# Mutating a minibinder against a bacterial phosphoglycerate mutase

A site that mixes charged and nonpolar surfaces poses a chemical problem: a binder must replace the water around the charged groups while also fitting the surfaces between them. On the 2,3-bisphosphoglycerate-dependent phosphoglycerate mutase of Bifidobacterium longum subsp. infantis, a pocket rich in arginine and lysine lies beside several acidic residues, an exposed loop and an alanine-rich helix.

Target sequence: MTYKLVLLRHGQSAWNKTNQFTGWVDVPLTEQGEAEAKRGGELLKEKNVLPDIVFTSLLRRAINTANIALDAADRLWIPVQRDWRLNERHYGALQGKNKTEIREEYGDEKFMLWRRSYATPPPEIDPNDQYAQNNDPRYAGDPVPEAECLANVVERVKPYFESAIEPELKAGKTVLIAAHGNSLRAIVKMLDNLSEEEIAKVNIPTAIPLLYELDENFKPIKPRGEYLDPEAAAAGAAAVAAQGQK

Starting minibinder, with 66 residues and three helices: MTLNIEELTDRQLDGYLRVAYSANDDDDEALFEALAKMFLPDSPNPFAAIDAFERERERRERRRRQ

Modelled complex:
């Protein structure tokens, strides 16, 4: 008996187009992002990988990606759990800032450290900043970080996965997780037992469903799972390979 | 060698767009540079590939409507 887990990265969002750090800022999908989500749902239906329950972050781009995909798969009616522990990495003081301007101001080395390092968070956001979440009612009673590194994301995602998501898999449900680049990489790191260096190099393309079939010990049958559109996903592998070869 | 965007299948083009969108969201400049070298090696802008992919998709959509 194998468990079925589907990971779905949200489609393109509005601040991707304007080149801004997003994190916990509740930015909507673009029309393109919505189209990506719809195609993701069509793939779920075509491949007969039909979710019984969905988990999302509290951010509208992930929530709407899930809704659009599920609607396309005729599964909009399934139970939904939304939780802050699946939110994207909090980018601290960088939230809302133009990425090119930050890189020019602080230089390549510091930019890459804040952005790609496993253990180094960006500068903390002022709690009174327009892009801070301190007064957002969706997080009443929950921790609100002022900045996160990838290690912090792993620390919140792993216990949530174990306590809320694994029981649904054990109950024989096909689980969909609609979330973000860093929060999904945290799950990939855990499932595939990847090192800090290995996970930093993982690319998850927008809105292509990634199916993990897991054995009874929650180990992937196929390392890194299987994308439901392998021809489209092969572009990612080709681009990553080209990056390494120079 | 340089790959031709117009020769990509629809699924291949869709895949490269999704890689470009995720690389943009992740600030993965190395991935953008790889895409530019693969398809637009003469471009001075390493981020030009996403626009080129979008223009090709729009071109294909217009042809389907005619």

All structures and outcomes below come from computational prediction, and none has been measured. Each round mutates the parent sequence, the best design up to that point, and is compared with it.

## Round 1: Y21R and D27G

With Y21R and D27G, predicted affinity falls. In the binder's first helix, Tyr21 lies against target Gln12, Gln32 and Glu36; arginine loses Gln32 but forms a salt bridge with Glu36. In the following loop, binder Asp27 pairs with target Lys99 and Arg115 and touches Phe111, whereas glycine offers only a backbone hydrogen bond to target Arg116. The lost contacts may outweigh the new ones in this sequence, although neither mutation is isolated. The starting design remains the parent sequence.

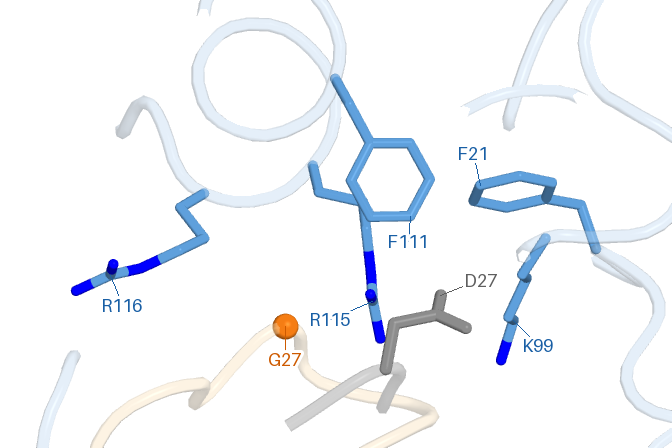
D27G beside target Lys99, Phe111, Arg115 and Arg116, with the old side chain in gray, the new residue in orange and target residues in blue. Dashes in these pictures mark polar contacts in a single prediction; the text goes by what most predictions agree on, which may be fewer bonds.

## Round 2: A30E

Predicted affinity rises with A30E. Ala30, in the binder's second helix, rests against target Gln243. Glutamate instead reaches target Arg115 and Arg116 and forms salt bridges with them. This charge pairing probably explains the gain, which comes even though binder Asp26 loses its backbone hydrogen bond to target Arg115. The mutation is carried forward.

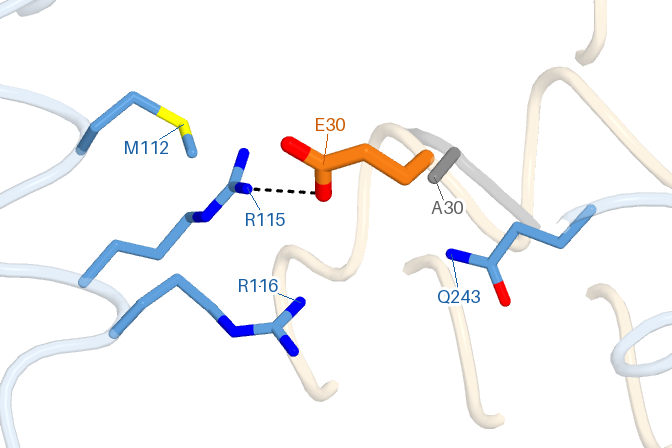
A30E with target Met112, Arg115, Arg116 and Gln243.

## Round 3: S22A, D25E, F47Y and R57L

Combining S22A, D25E, F47Y and R57L leaves predicted affinity about the same. Binder Ala22 stays against target Pro205 but loses serine's contacts with Arg9 and Asn203. Binder Glu25 preserves aspartate's bonds to target Arg9 and Asn16. In the binder's third helix, Tyr47 loses phenylalanine's contact with target Asn19, and Leu57 cannot hydrogen-bond to target Gln32 as arginine does. A new salt bridge from binder Asp14 to target Arg39 may offset these losses. None of the mutations is kept.

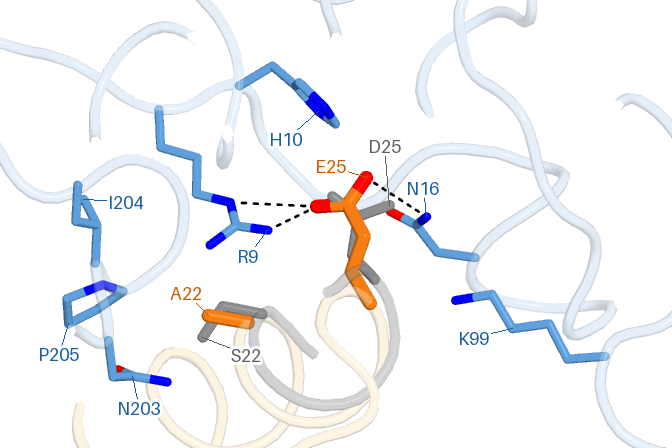
D25E and S22A near target Arg9, Asn16, Lys99, Asn203 and Pro205.

## Round 4: S22A and N24Q

When S22A is paired with N24Q, predicted affinity rises. Binder Ala22 gives up serine's hydrogen bond to target Asn203 but still touches Arg9 and Pro205. Binder Gln24 lies along target Asn16 instead of bonding to its backbone, and retains a backbone hydrogen bond to target Lys99. Binder Arg18 and Val19 also gain contact with target Pro205, suggesting that the first helix sits more snugly against that loop. Both mutations enter the parent sequence, and the credit cannot be divided between them.

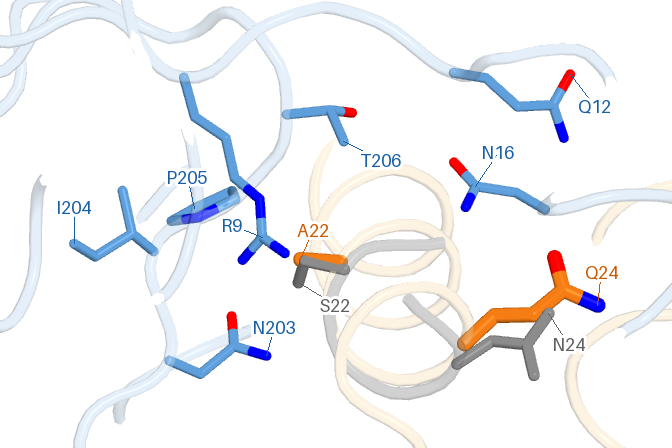
S22A and N24Q with target Arg9, Gln12, Asn16, Asn203 and Pro205.

## Round 5: R18N

R18N makes little difference to predicted affinity. Arg18, in the binder's first helix, touches target Glu36, Pro205 and Ile208 and hydrogen-bonds to the backbone of Thr206 and Ala207. The shorter asparagine bonds to Glu36 and Thr206 and still reaches Ile208. One polar network appears to substitute for another, so the positive charge seems dispensable. The parent sequence retains Arg18.

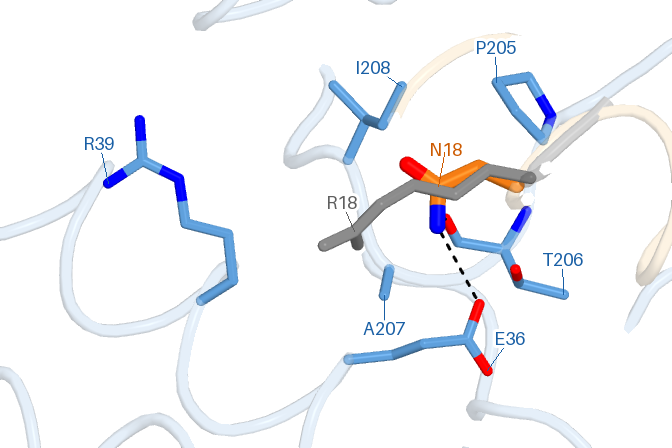
R18N among target Glu36, Pro205, Thr206, Ala207 and Ile208.

## Round 6: D14L, V19T, Y21R and E56Q

With D14L, V19T, Y21R and E56Q together, predicted affinity falls sharply. In the parent sequence, Asp14 sits near the like charge of target Asp229, Val19 covers target Pro205, Ala235 and Gly236, and Tyr21 meets target Gln12, Gln32 and Glu36. Binder Glu56 has no stable partner on the target. The mutant cannot be placed reliably, so its contacts cannot explain the loss. The set is discarded.

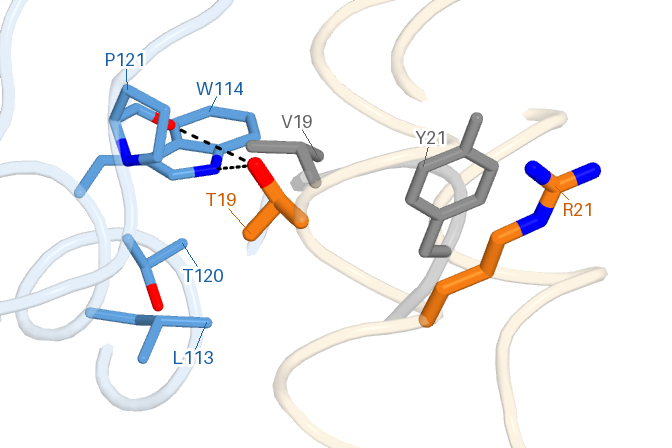
V19T and Y21R, with the old binder overlaid on the new pose, near target Leu113, Trp114, Thr120 and Pro121.

## Round 7: R11Y, R18Q, D27R and D28G

The mutations R11Y, R18Q, D27R and D28G bring a large fall in predicted affinity. They replace binder Arg11, which pairs with target Asp229; binder Arg18, which bonds to the target's Thr206 loop; and binder Asp27 and Asp28, which respectively pair with and graze target Arg115. No dependable binding arrangement emerges. Removing acids and adding an arginine beside a basic patch could cause repulsion, but the responsible mutation is unknown. The parent sequence stands.

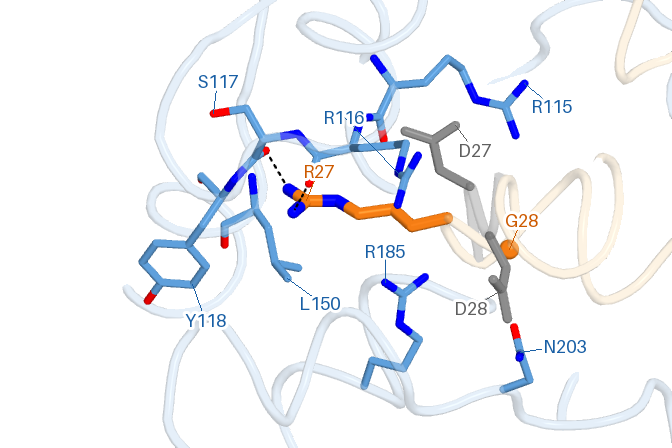
D27R and D28G, with the old binder overlaid on the new pose, near target Arg115, Arg116, Arg185 and Asn203.

## Round 8: Q12A and R18N

Predicted affinity holds roughly steady with Q12A and R18N. Binder Gln12, early in the first helix, leans on target Glu231, which alanine scarcely reaches. Binder Asn18 again takes over arginine's contacts with target Thr206 and Ile208. Binder Arg11 gains a salt bridge to target Glu46 but also approaches the like charge of Lys47, effects that may cancel. Neither mutation is adopted.

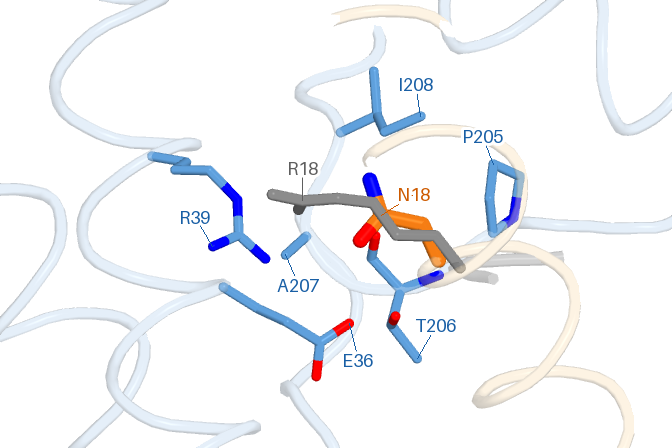
R18N beside target Glu36, Arg39, Thr206 and Ile208.

## Round 9: V19T and R57L

V19T with R57L produces no clear change in predicted affinity. Threonine is close to valine in size, and at binder position 19 it trades contact with target Pro205 and Ala235 for a hydrogen bond to the backbone of Gly236. Binder Leu57 only brushes target Gln32, losing arginine's hydrogen bond. The exchanges appear to balance, and the parent sequence is unchanged.

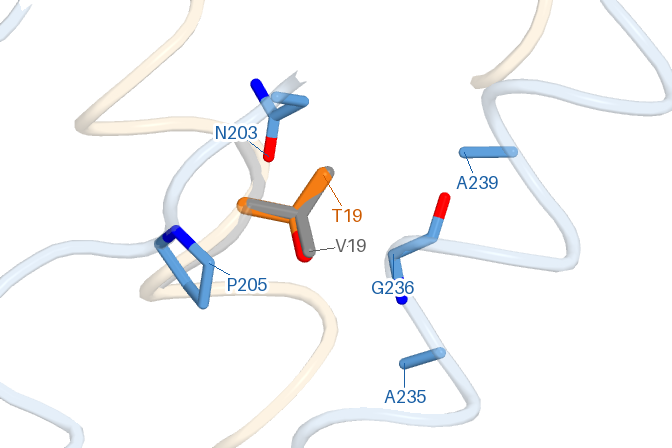
V19T with target Asn203, Pro205, Ala235 and Gly236.

## Round 10: D27W

After D27W, predicted affinity is about level. Tryptophan in the binder's loop loses aspartate's salt bridge to target Arg115 but keeps the backbone hydrogen bond to it. The ring spreads across target Asn19, Lys99, Phe111 and Arg115. Either this broader contact compensates or the salt bridge matters little in this background. Asp27 stays in the parent sequence.

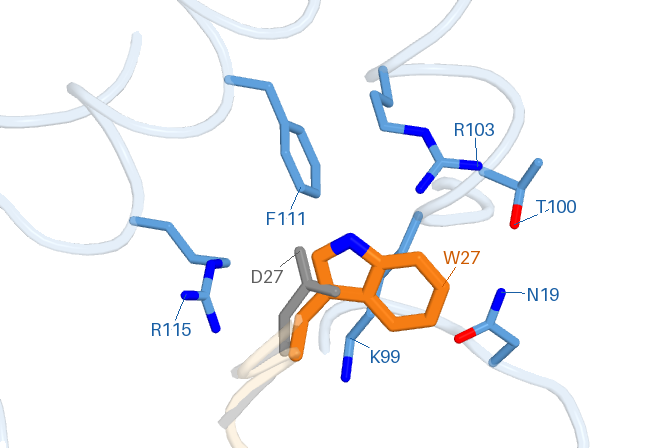
D27W among target Asn19, Lys99, Phe111 and Arg115.

## Round 11: V19W, D25E, D27W and E29Q

On introducing V19W, D25E, D27W and E29Q, predicted affinity falls. Binder Trp19 extends valine's footprint to target Ala232 and Ala233, binder Glu25 adds a hydrogen bond to target His10, and binder Trp27 reaches target Phe21. At binder position 29, a salt bridge to target Arg103 becomes a hydrogen bond. The added contacts bring no net benefit: crowding at position 19 or the combined loss of charge at 27 and 29 could be responsible. All four mutations are dropped.

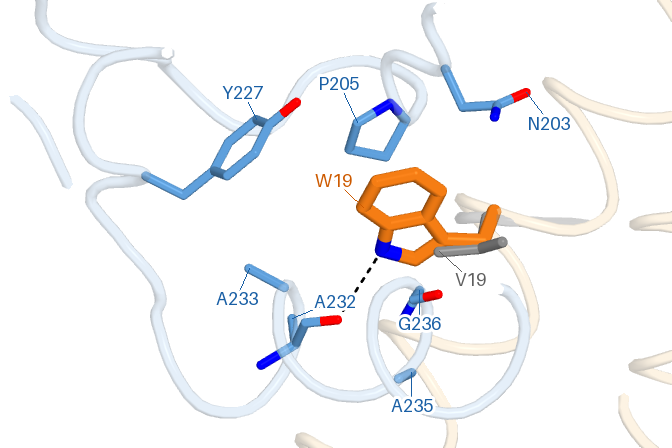
V19W near target Pro205, Ala232, Ala233, Ala235 and Gly236.

## Round 12: R18N, V19T, Y21R and D27G

With R18N, V19T, Y21R and D27G combined, predicted affinity rises. Binder Asn18 hydrogen-bonds to target Glu36 and Thr206, while binder Thr19 keeps only Gly236 of valine's target contacts. Binder Arg21 adds a salt bridge to target Glu36, and binder Gly27 sheds aspartate's side-chain contacts but retains the backbone bond to target Arg115. Binder Leu31 and Leu35 gain contact with target Val240 and Ala239, respectively, which may reflect better seating of the second helix.

Y21R and D27G together are unfavorable in round 1, so their effect seems to depend on the surrounding sequence, or to be outweighed here. All four mutations pass into the parent sequence.

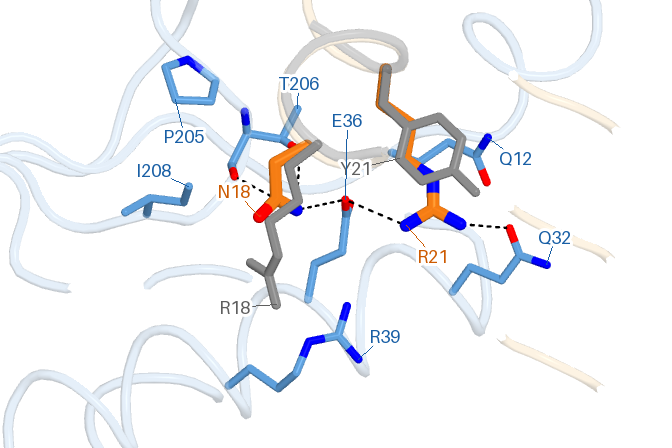
R18N and Y21R with target Gln12, Gln32, Glu36, Thr206 and Ile208.

## Round 13: R21Y

The reversion R21Y gives a slight rise in predicted affinity. Binder Tyr21 forgoes the salt bridge to target Glu36 and again spans Gln12, Gln32 and Glu36, while binder Gln24 gains a hydrogen bond to target Gln12. A flat ring seems to suit these polar side chains a little better than a flexible cation, implying that Arg21 is not the source of the previous gain. Tyrosine is carried forward.

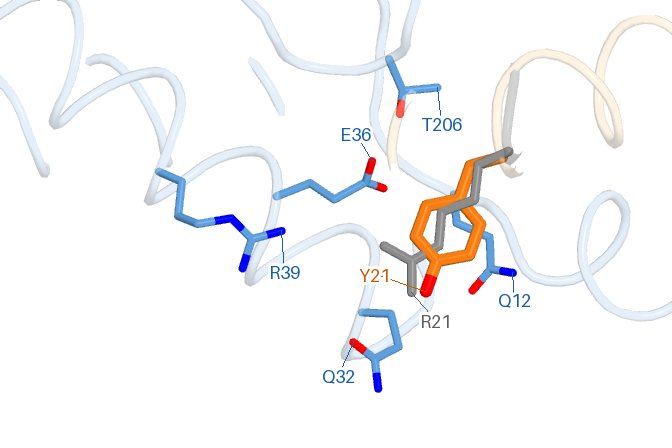
R21Y beside target Gln12, Gln32 and Glu36.

## Round 14: Y16V, A22E, D28H and M38V

Under Y16V, A22E, D28H and M38V, predicted affinity falls steeply, and the binder adopts a different pose. Binder Val16 and Val38 lose the contacts that the larger residues make with target Ala235, Ala239 and Ala242. Binder His28 touches target Asn203 in place of aspartate's salt bridge to Arg115. Binder Glu22 leaves target Pro205 and ends up near the like charge of Glu36. Glutamate may not fit the space that alanine occupies, but any of the four could contribute. None is retained.

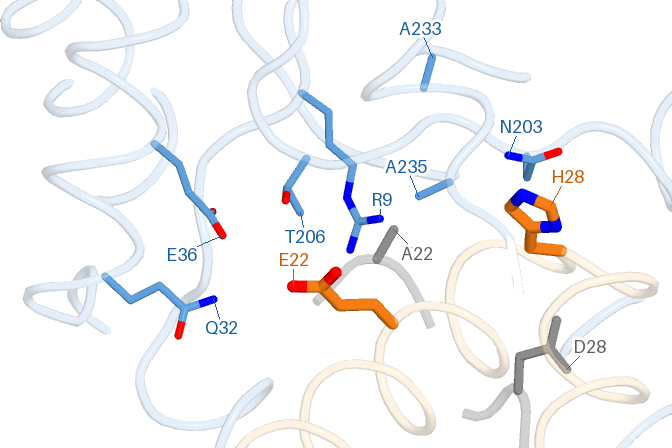
A22E and D28H with target Arg9, Gln32, Glu36, Asn203 and Thr206.

## Round 15: Q12A

Q12A alone leaves predicted affinity essentially unchanged. Binder Gln12 rests against target Glu231, whereas alanine makes only glancing contact with Glu231 and Ala235. As in round 8, the glutamine appears to contribute little. The parent sequence keeps Gln12.

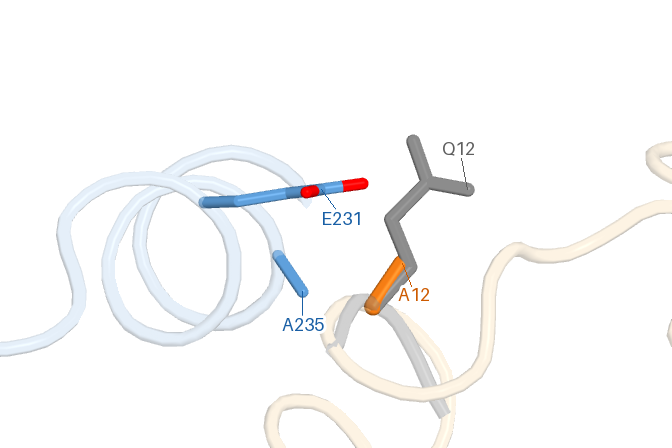
Q12A near target Glu231 and Ala235.

## Round 16: N18H

Predicted affinity hardly moves with N18H. Binder His18 loses asparagine's hydrogen bond to target Glu36 but lies against Glu36, Thr206, Ala207 and Ile208, and the bonds to Thr206 persist. Arginine, asparagine and histidine all bond to this stretch of target backbone, which may explain their similar performance. Asn18 remains in the parent sequence.

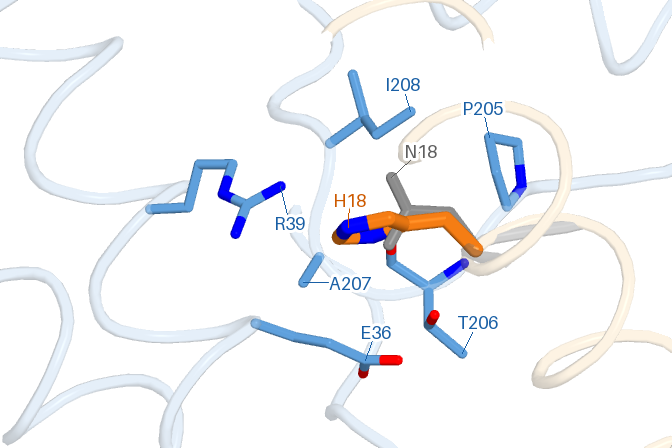
N18H among target Glu36, Thr206, Ala207 and Ile208.

## Round 17: Q12A and D14L

Together, Q12A and D14L have no appreciable effect on predicted affinity. Binder Ala12 again loosens the contact with target Glu231. Binder Leu14 stays against target Arg39 but cannot form aspartate's salt bridge. That pairing may be worth little, or a new one between binder Asp28 and target Arg116 may compensate. Neither mutation is taken up.

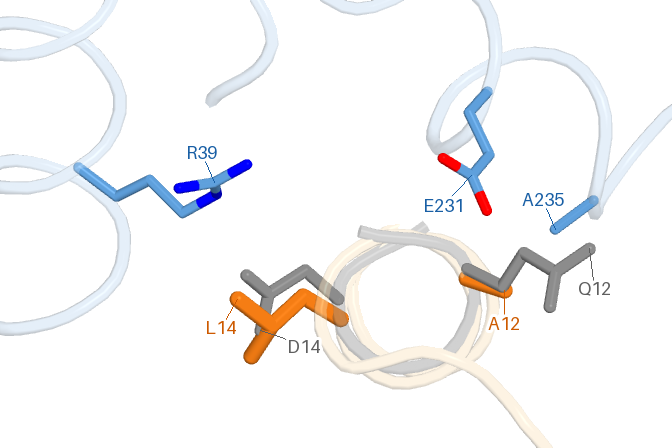
Q12A and D14L with target Arg39, Glu231 and Ala235.

## Round 18: R55A

With R55A, predicted affinity stays about where it is. Neither arginine nor alanine at this position in the binder's third helix makes lasting contact with the target, which is consistent with the neutral result. The mutation is not kept.

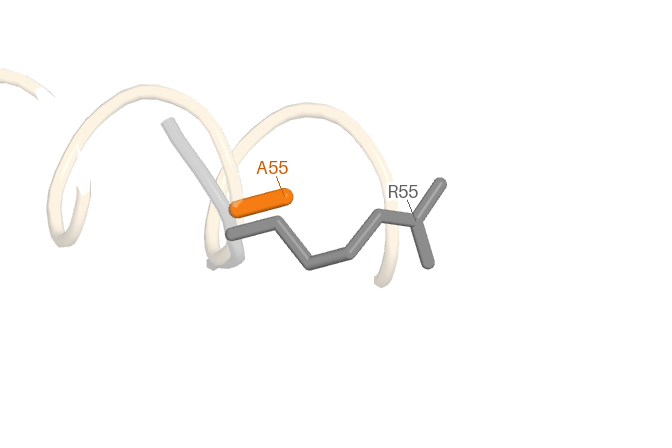
R55A, with no target residue close enough to be drawn.

## Round 19: D25E

D25E yields much the same predicted affinity. Like aspartate, binder Glu25 forms a salt bridge with target Arg9, touches Asn16 and sits near the like charge of Glu88. Its side-chain hydrogen bond shifts from target Asn16 to His10. The pocket appears to accept either length of acid, and the parent sequence keeps Asp25.

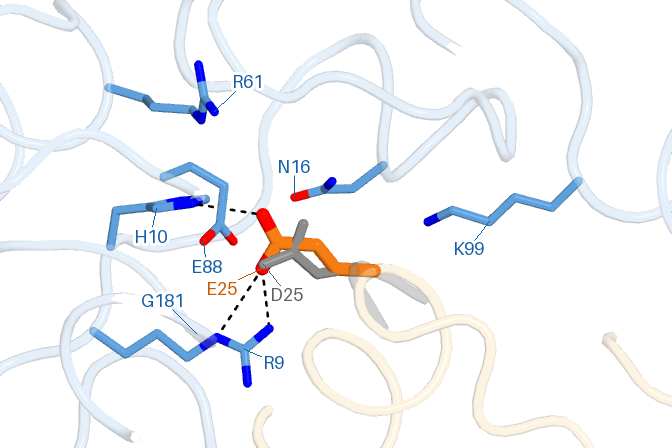
D25E among target Arg9, His10, Asn16, Glu88 and Lys99.

## The resulting design

The best design overall is the one from round 13. It carries R18N, V19T, S22A, N24Q, D27G and A30E, its predicted affinity is far above that of the starting design, and its interface is modelled with confidence.

Final sequence: MTLNIEELTDRQLDGYLNTAYAAQDDGDEELFEALAKMFLPDSPNPFAAIDAFERERERRERRRRQ

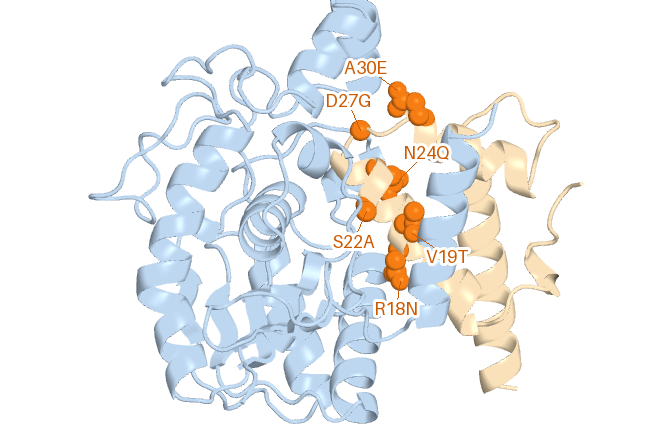
The whole final complex, with the target in pale blue, the binder in pale orange and the side chains that differ from the start as orange spheres.

## What this target wants from a binder

The predictions favor an acidic stretch facing the basic pocket. Binder Asp25 and Asp26 pair with target Arg9, and Asp26 also with target Arg185. Binder Asp28 and Glu30 pair with target Arg115, and binder Glu29 with target Arg103. Glutamate at binder position 30 is the clearest gain from a single mutation. Position 25 accepts either acid, while position 27 can hold aspartate, tryptophan or, in a suitable background, glycine.

Along the binder's first helix, they favor a polar residue at 18 that bonds to the backbone of target Thr206, and a compact valine or threonine at 19 against target Gly236. Tyrosine has a slight edge over arginine at binder position 21. A small alanine at 22, against target Pro205, is favored jointly with glutamine at 24, against target Asn16. Binder Tyr16, Leu31, Ala34, Leu35 and Met38 supply a largely nonpolar face for the target's alanine-rich helix, although none is tested alone. Binder positions 12, 14, 55 and 57 appear tolerant.

The predictions disfavor combinations that strip acids from binder positions 27 to 29 while also placing arginine at 27, tryptophan at 19, or glutamate at 22 with smaller residues at 16 and 38. The combination of D14L, V19T, Y21R and E56Q is also strongly disfavored, although the first three are each tolerated elsewhere. These cautions apply to whole sets of mutations, so a substitution is best judged in the sequence that will carry it.